Engineer: The target is the putative ribosomal N-acetyltransferase YdaF from Methanobrevibacter: MILKSDDFILREWLESDAEDLYNYAKNPKIGPIAGWPPHKNVEYSLNIIKTVFSKKETYAIVFNDVAIGCVGLLIHPDCNHYWGDGSAELGYWVGEEYWNRGIATRASKLLINHAFNDLDIKQIYATYRKDNTQSKRVLEKLGFSYYTELKNINYLGYEFDEVAVILKK

The starting nanobody, numbered sequentially along its chain, is: QVQLVESGGGLVQAEGSLRLSCLVSGDTIFRNAMGWYRQAPGKQREFVARIYVLGITEYADSVRGRFTISKDNSKKTLYLQMGSLQPEDTAVYYCRLSGWFDYWGQGTQVTVSS

Structure prediction before any mutation:
């Protein structure tokens, strides 16, 4: 499936994206706030593409033929948290040099519309570490509302509180 | 990379008990749901039990009341306590870490004799 915006597309990840993935995901400002470590090398990134990003509804954000970020849906019961039937969980990240261009918001909107129109999803959840103001802003722009607080969530060996938010169809 | 290593399988008499363990190693990612699946010879892999990040559990109907899933984050270990075992529980049991990351263990054999 290819979903299109004015200046980027969403498509399935390819093994040939491994160098692009490494280039952005090695940056410690990207993964750790979302709970995953910076990528160590291209071989690590290739393995992530093959074993993690090969999931259904996990897309590369592609700008000028470069994979610059990721957006995906986990569909109940395969979510991290229990959300119930008809639910999905949204996640995304974008390379640092592409921040503040609305790309995360616009990419997520494409995937949200796909979820509601094509996947028979009734509501979408997302979580973000309470101090992650960038994710908070993106989710507010997308129309998500406060749902609950999740206490003492493990982020690379440290505990932080998360905010969970919901968007109903 | 995350690795999942199951242990605790073996041969047991019907009505017996076993406890399976799954040690999670590699990069420190414990923000995922975890679960147990099983596959008998010639059958498709089937869901057994799942535990979500905050501890809500789900069970397949065939094991509800007999099996208990739990985890110990400090030991990075997922458990499956299996009681009242029957020959139809014979299978290779797989640990799964799911969510944004999706990893499977190598499996451990459980054989229940009548």
């Amino acid at each position: 499936m290819i979903l299109k915006s004015d200046d980027f597309i969403l498509r399935e990840w390819l093994e040939s994206d491994a160098e692009d993935l490494y280039n952005y995901a090695k940056n410690p400002k990207i993964g750790p706030i979302a709970g995953w470590p910076p990528h160590k090398n291209v071989e690590y990134s290739l393995n992530i593409i093959k074993t993690v990003f090969s999931k259904k509804e996990t897309y590369a954000i592609v700008f000028n033929d470069v994979a610059i970020g990721c957006v995906g849906l986990l569909i109940h019961p395969d979510c991290n948290h229990y959300w119930g039937d008809g639910s999905a969980e949204l996640g995304y990240w974008v390379g640092e040099e592409y921040w503040n261009r609305g790309i995360a918001t616009r990419a997520s909107k494409l995937l949200i519309n796909h979820a509601f129109n094509d996947l028979d999803i009734k509501q979408i959840y997302a979580t973000y570490r309470k101090d992650n103001t960038q994710s908070k802003r993106v989710l507010e722009k997308l129309g998500f509302s406060y749902y609950t607080e999740l206490k003492n969530i493990n982020y690379l060996g440290y505990e932080f509180d998360e905010v969970a938010v919901i968007l109903k169809k | 990379q995350v690795q999942l290593v199951e242990s605790g399988g073996g041969l047991v008499q019907a009505e017996g008990s076993l406890r399976l363990s799954c040690l999670v190693s590699g990069d420190t990612i414990f923000r995922n749901a975890m679960g147990w699946y099983r596959q008998a010879p010639g059958k498709q892999r089937e869901f057994v039990a799942r535990i979500y990040v905050l501890g809500i559990t789900e069970y397949a109907d065939s094991v509800r009341g007999r099996f208990t899933i739990s985890k110990d984050n400090s030991k990075k270990t997922l458990y499956l306590q299996m009681g009242s075992l029957q020959p139809e529980d014979t299978a290779v049991y797989y640990c799964r870490l799911s969510g944004w990351f999706d990893y499977w263990g190598q499996g451990t054999q459980v054989t229940v004799s009548s």

Analyst: All structures and binding outcomes here are computed predictions, with no assay behind them.

Engineer: What happens with R96->P and F101->H, both in the binder's CDR3?

Analyst: The pair is predicted to be damaging, so the starting sequence remains the working design. Binder R96 forms a salt bridge with target D78, whereas proline makes no steady contact. Binder F101 rests on target V52, and histidine lies against K55 instead. Although the binder's R50 takes over the bridge to D78, either mutation could account for the loss.

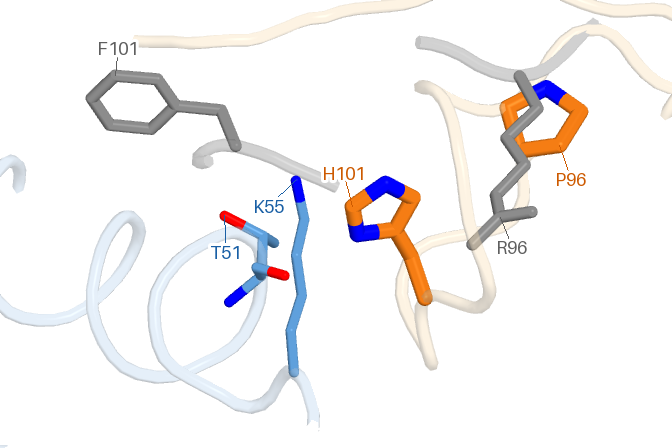
R96->P and F101->H near target T51 and K55, with the old binder overlaid on the new pose, old side chains gray, new ones orange and target residues blue. The close-ups each come from a single predicted structure, whose polar contacts are dashed; the text counts only contacts that most of the models share.

Engineer: What about R31->A in CDR1 together with F101->S?

Analyst: These are predicted to be tolerated, without displacing the working design. Binder R31 hydrogen-bonds to the target's A34 backbone and Y155 and pairs with E162. Alanine keeps only a contact with Y155, while serine 101 just grazes the target. Binder F30 and N32 pick up contacts with target W36 and Y155, respectively, which may compensate.

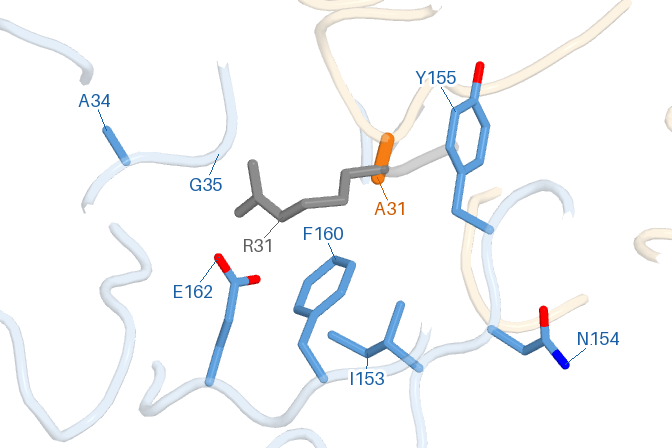
R31->A with target A34, Y155 and E162.

Engineer: And Y52->H and I56->V in CDR2, plus W100->F in CDR3?

Analyst: That variant is predicted to be severely damaging and is dropped. Binder Y52 bonds to the target's P77 backbone and lies against H81 and Y82, I56 touches Y82, and W100 covers strand residues including G72, L74 and G91. Afterward, no binding arrangement can be modelled reliably. Smaller rings may fill these surfaces poorly, but the mutations cannot be separated.

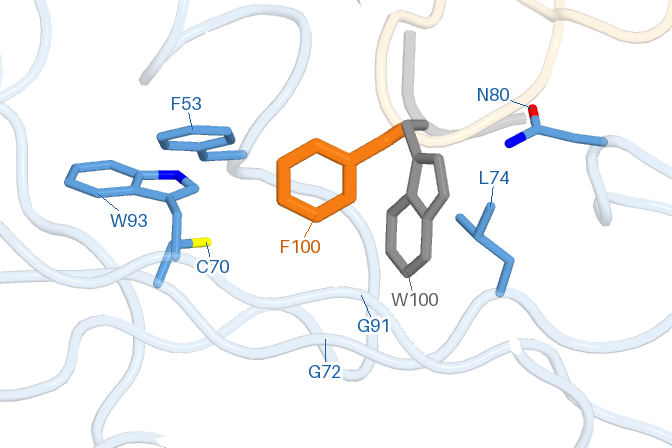
W100->F with target G72, L74 and G91.

Engineer: How do N32->H and A33->Q in CDR1 fare with I56->V?

Analyst: They are predicted to be advantageous, and all three enter the working design. Binder A33 hardly reaches the target, whereas glutamine hydrogen-bonds to the backbone of target P77 and C79. Histidine 32 only brushes target N80, as asparagine does, and valine 56 retains the contact with Y82. The bridge from binder R96 to target D78 disappears. Glutamine's longer reach is a plausible source of the gain, though it is not tested alone.

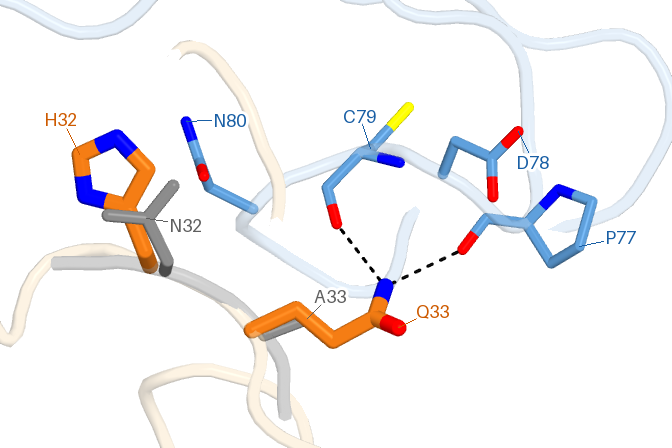
N32->H and A33->Q beside target P77, D78, C79 and N80.

Engineer: What does R31->K do?

Analyst: Lysine is predicted to be tolerated, and the working design keeps arginine. Both bond to the target's A34 backbone, touch Y155 and form a salt bridge with E162. Either long, positive side chain apparently suits this spot.

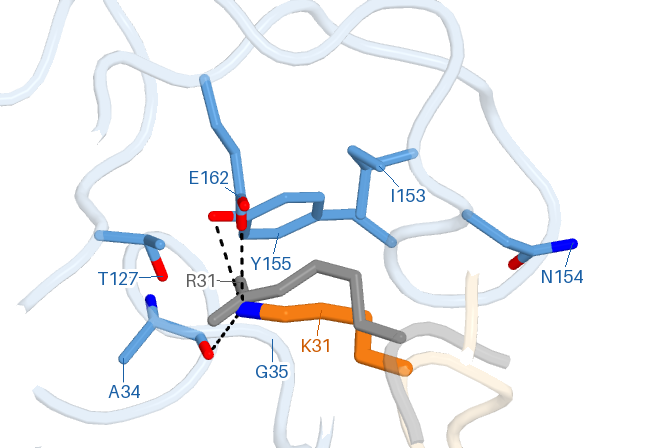
R31->K with target A34, I153, Y155 and E162.

Engineer: Take G99->P and D102->E in CDR3.

Analyst: The predicted effect is neutral, so neither is kept. Proline preserves glycine's backbone bond to target K55 and adds contacts with L74 and D78 through N80. Glutamate gives up aspartate's salt bridge to K55 and touches T51. The binder shifts, gaining CDR1 contacts but losing some from CDR2 and W100, and these changes may cancel.

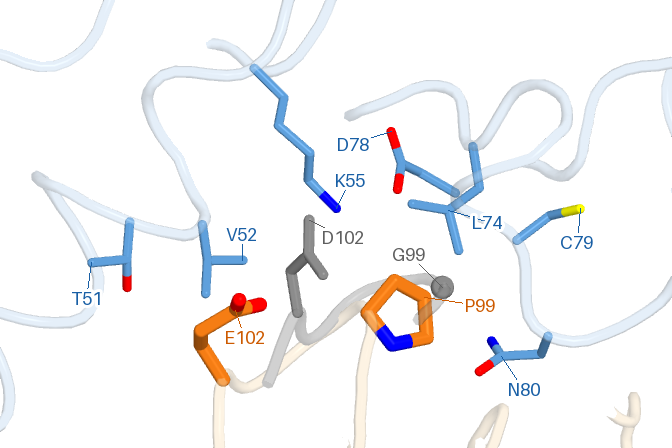
G99->P and D102->E with target T51, K55, L74 and N80.

Engineer: What comes of R50->G and V53->A in CDR2?

Analyst: Heavy damage is predicted, and the working design stands. Binder R50 lies against target P77, a contact glycine cannot hold. Alanine 53 keeps valine's backbone bond to target N80 and its contact with H81, but no longer packs against N80. Both mutations strip side-chain bulk from beside this target loop, which may explain the loss despite new CDR1 contacts.

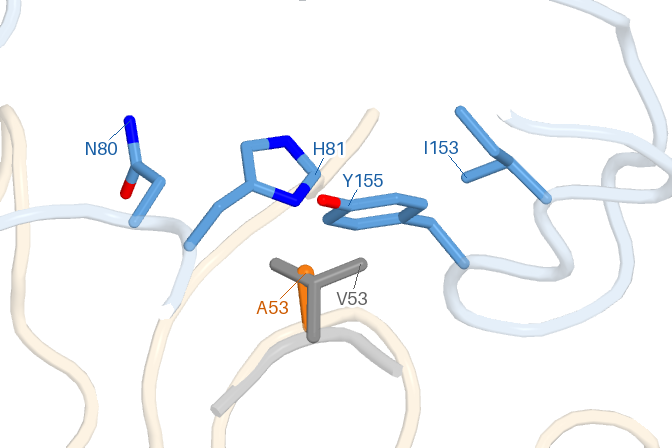
V53->A with target N80 and H81.

Engineer: And F30->S in CDR1?

Analyst: Serine is predicted to be advantageous and joins the working design. Binder F30 leans on target Y155, while serine merely skims N154. Its neighbor R31, however, gains a contact with target N154 and a hydrogen bond to Y155. Removing the ring may let CDR1 settle better against this stretch.

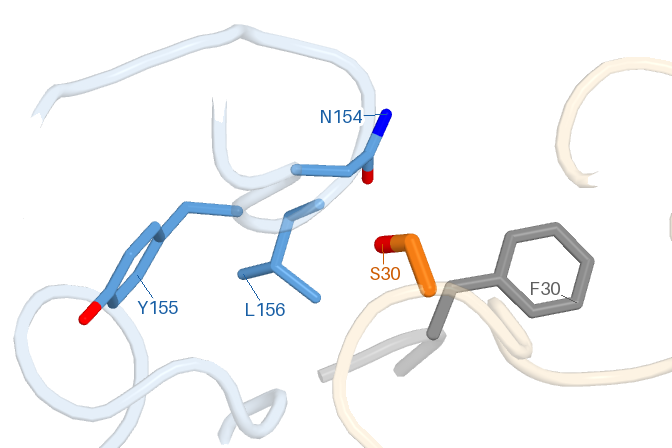
F30->S with target N154, Y155 and L156.

Engineer: What about T28->V in the same loop?

Analyst: It is predicted to be tolerated but is not adopted. Threonine scarcely meets target N154, whereas the nonpolar valine sits against Y155. Binder D27 gains bonds to the target's L156 backbone, but R31 loses its bonds to A34 and Y155. It looks like an even trade.

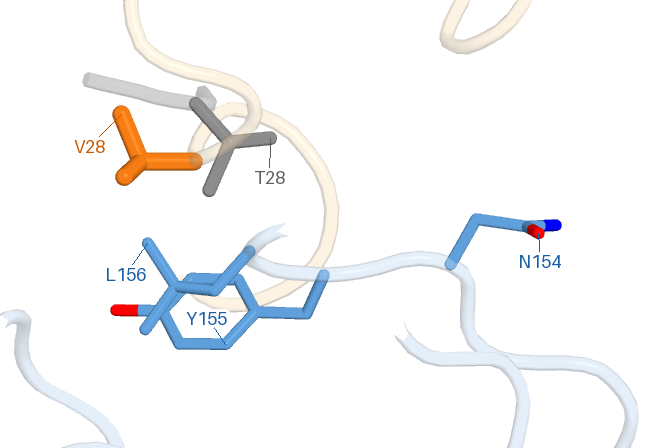
T28->V with target N154, Y155 and L156.

Engineer: Suppose T28->V is combined with F101->S.

Analyst: Together they are predicted to be advantageous, and both go into the working design. Valine 28 now rests on target Y155 and L156, with much the same trade between binder D27 and R31. Serine 101 gives up phenylalanine's packing on target V52 and sits loosely near W36, P37 and Y44, while binder V2 reaches P37. Since valine alone is neutral, serine appears to make the difference in this background, perhaps by letting the binder seat more comfortably.

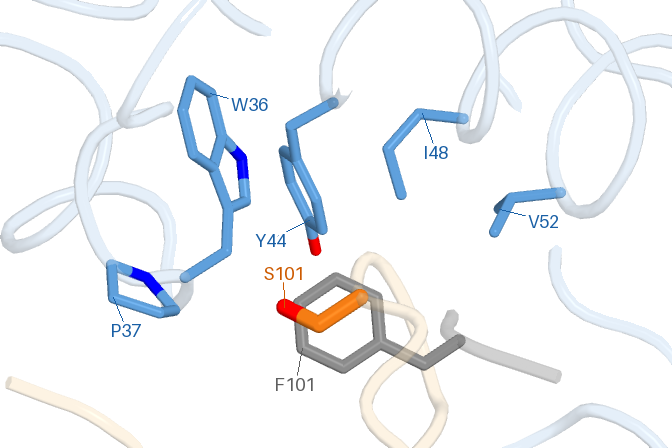
F101->S with target W36, P37, Y44, I48 and V52.

Engineer: How does S101->E compare?

Analyst: Glutamate is predicted to be damaging, so serine stays. The longer side chain presses on target W36 and P37 and hydrogen-bonds to Y44. Yet binder V2 loses target P37, and binder D27 and V28 lose contacts with L156. A larger, charged group in this mostly nonpolar patch may cost more than its new contacts return.

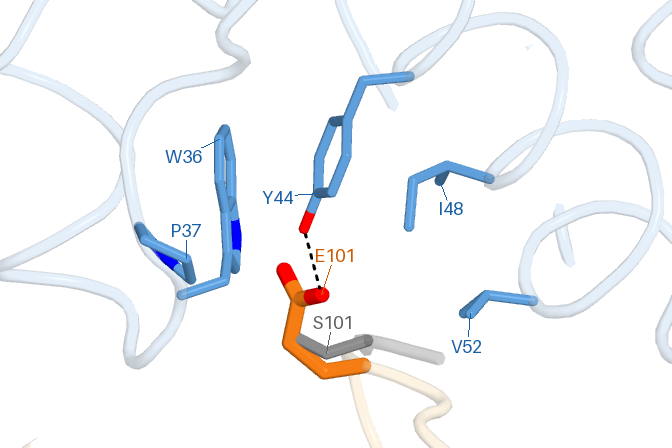
S101->E with target W36, P37 and Y44.

Engineer: What happens with V53->H in CDR2?

Analyst: The prediction is that it is damaging, and valine is retained. Histidine keeps the backbone bond to target N80 and the contact with H81, but loses valine's packing against N80. Binder L54 also comes away from target W83. Valine's compact, branched shape seems to fit better.

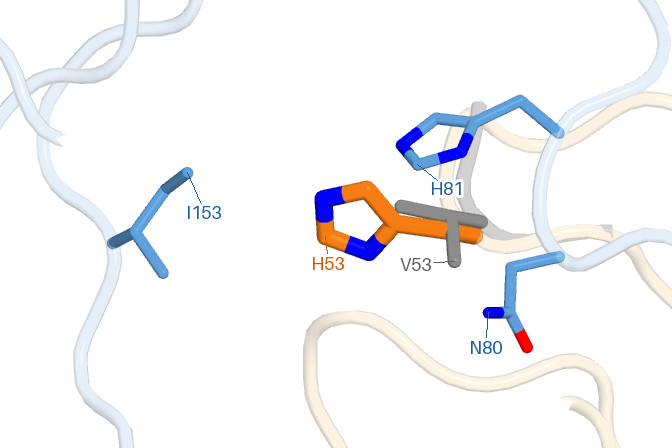
V53->H with target N80, H81 and I153.

Engineer: And G26->N in CDR1?

Analyst: No real change is predicted, and glycine stays. Both residues lie at the fringe of target L156. Binder D27 exchanges some contacts with target Y155 and L156 for one with N154, apparently at little cost.

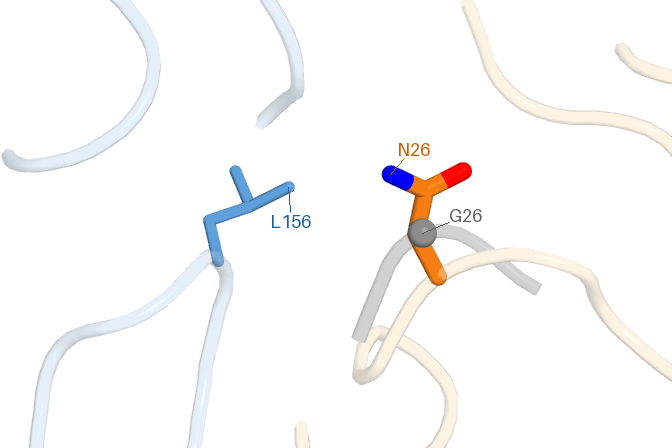
G26->N with target L156.

Engineer: Consider R31->L with S98->D and D102->L in CDR3.

Analyst: This set is predicted to be strongly damaging and is discarded. In the working design, binder R31 bonds to target T127, pairs with E162 and lies along I153, Y155 and F160. Leucine keeps only Y155. Leucine 102 touches target K55 but loses aspartate's bonds to Y44, N47 and T51. Serine 98 hardly contacts the target, while aspartate pairs with K55 but sits near the negative D78. The binder also shifts. Lost polar bonds and charge repulsion could both contribute, and no single mutation can be blamed.

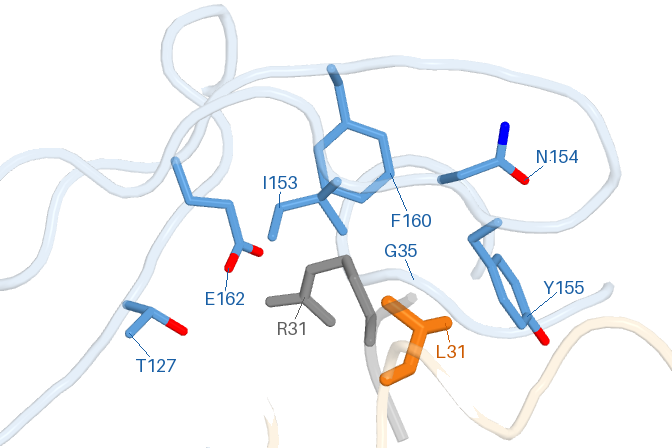
R31->L with target T127, Y155, F160 and E162.

Engineer: What about G26->L with S98->R?

Analyst: Both together are predicted to be tolerated, leaving the working design unchanged. Leucine packs against target L156, which glycine only skirts, but binder D27 loses contacts there. Arginine reaches farther than serine and forms a salt bridge with target D78, while approaching the positive K56. Each gain seems to carry a cost.

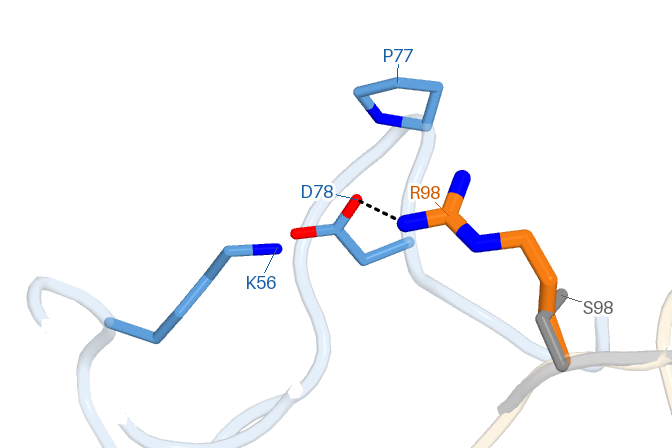
S98->R with target K56, P77 and D78.

Engineer: Which design is best overall?

Analyst: The one carrying T28->V, F30->S, N32->H, A33->Q, I56->V and F101->S. It is predicted to bind far better than the start, with a confidently modelled interface: QVQLVESGGGLVQAEGSLRLSCLVSGDVISRHQMGWYRQAPGKQREFVARIYVLGVTEYADSVRGRFTISKDNSKKTLYLQMGSLQPEDTAVYYCRLSGWSDYWGQGTQVTVSS

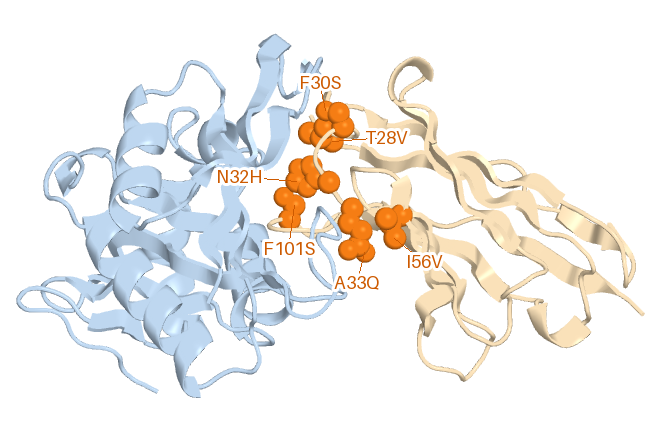
The final complex, with the target pale blue, the binder pale orange and side chains that differ from the start as orange spheres.

Engineer: What does this target want from a binder?

Analyst: Along the target's P77 to W83 loop, the predictions favor backbone hydrogen bonds and close packing. Binder Q33 and V53 supply the bonds, and R50, Y52, V53, L54 and V56 the packing. Around target Y155 and L156, they favor binder D27 bonding to backbone, a nonpolar V28, H32 bonding to Y155, and a small S30. Arginine or lysine at 31 complements target E162, though that charge is not shown to be essential. In CDR3, the favored design lays the large W100 ring over target G72, L74 and G91, keeps position 101 small, and has D102 bonding to the helix at N47 and T51.

The predictions argue against glutamate at 101 and histidine at 53. They also disfavor shrinking 50 and 53 together, shrinking 52, 56 and 100 together, proline 96 with histidine 101, and leucines at 31 and 102 with aspartate 98. Added contacts alone are a poor guide, since they often come at a neighbor's expense.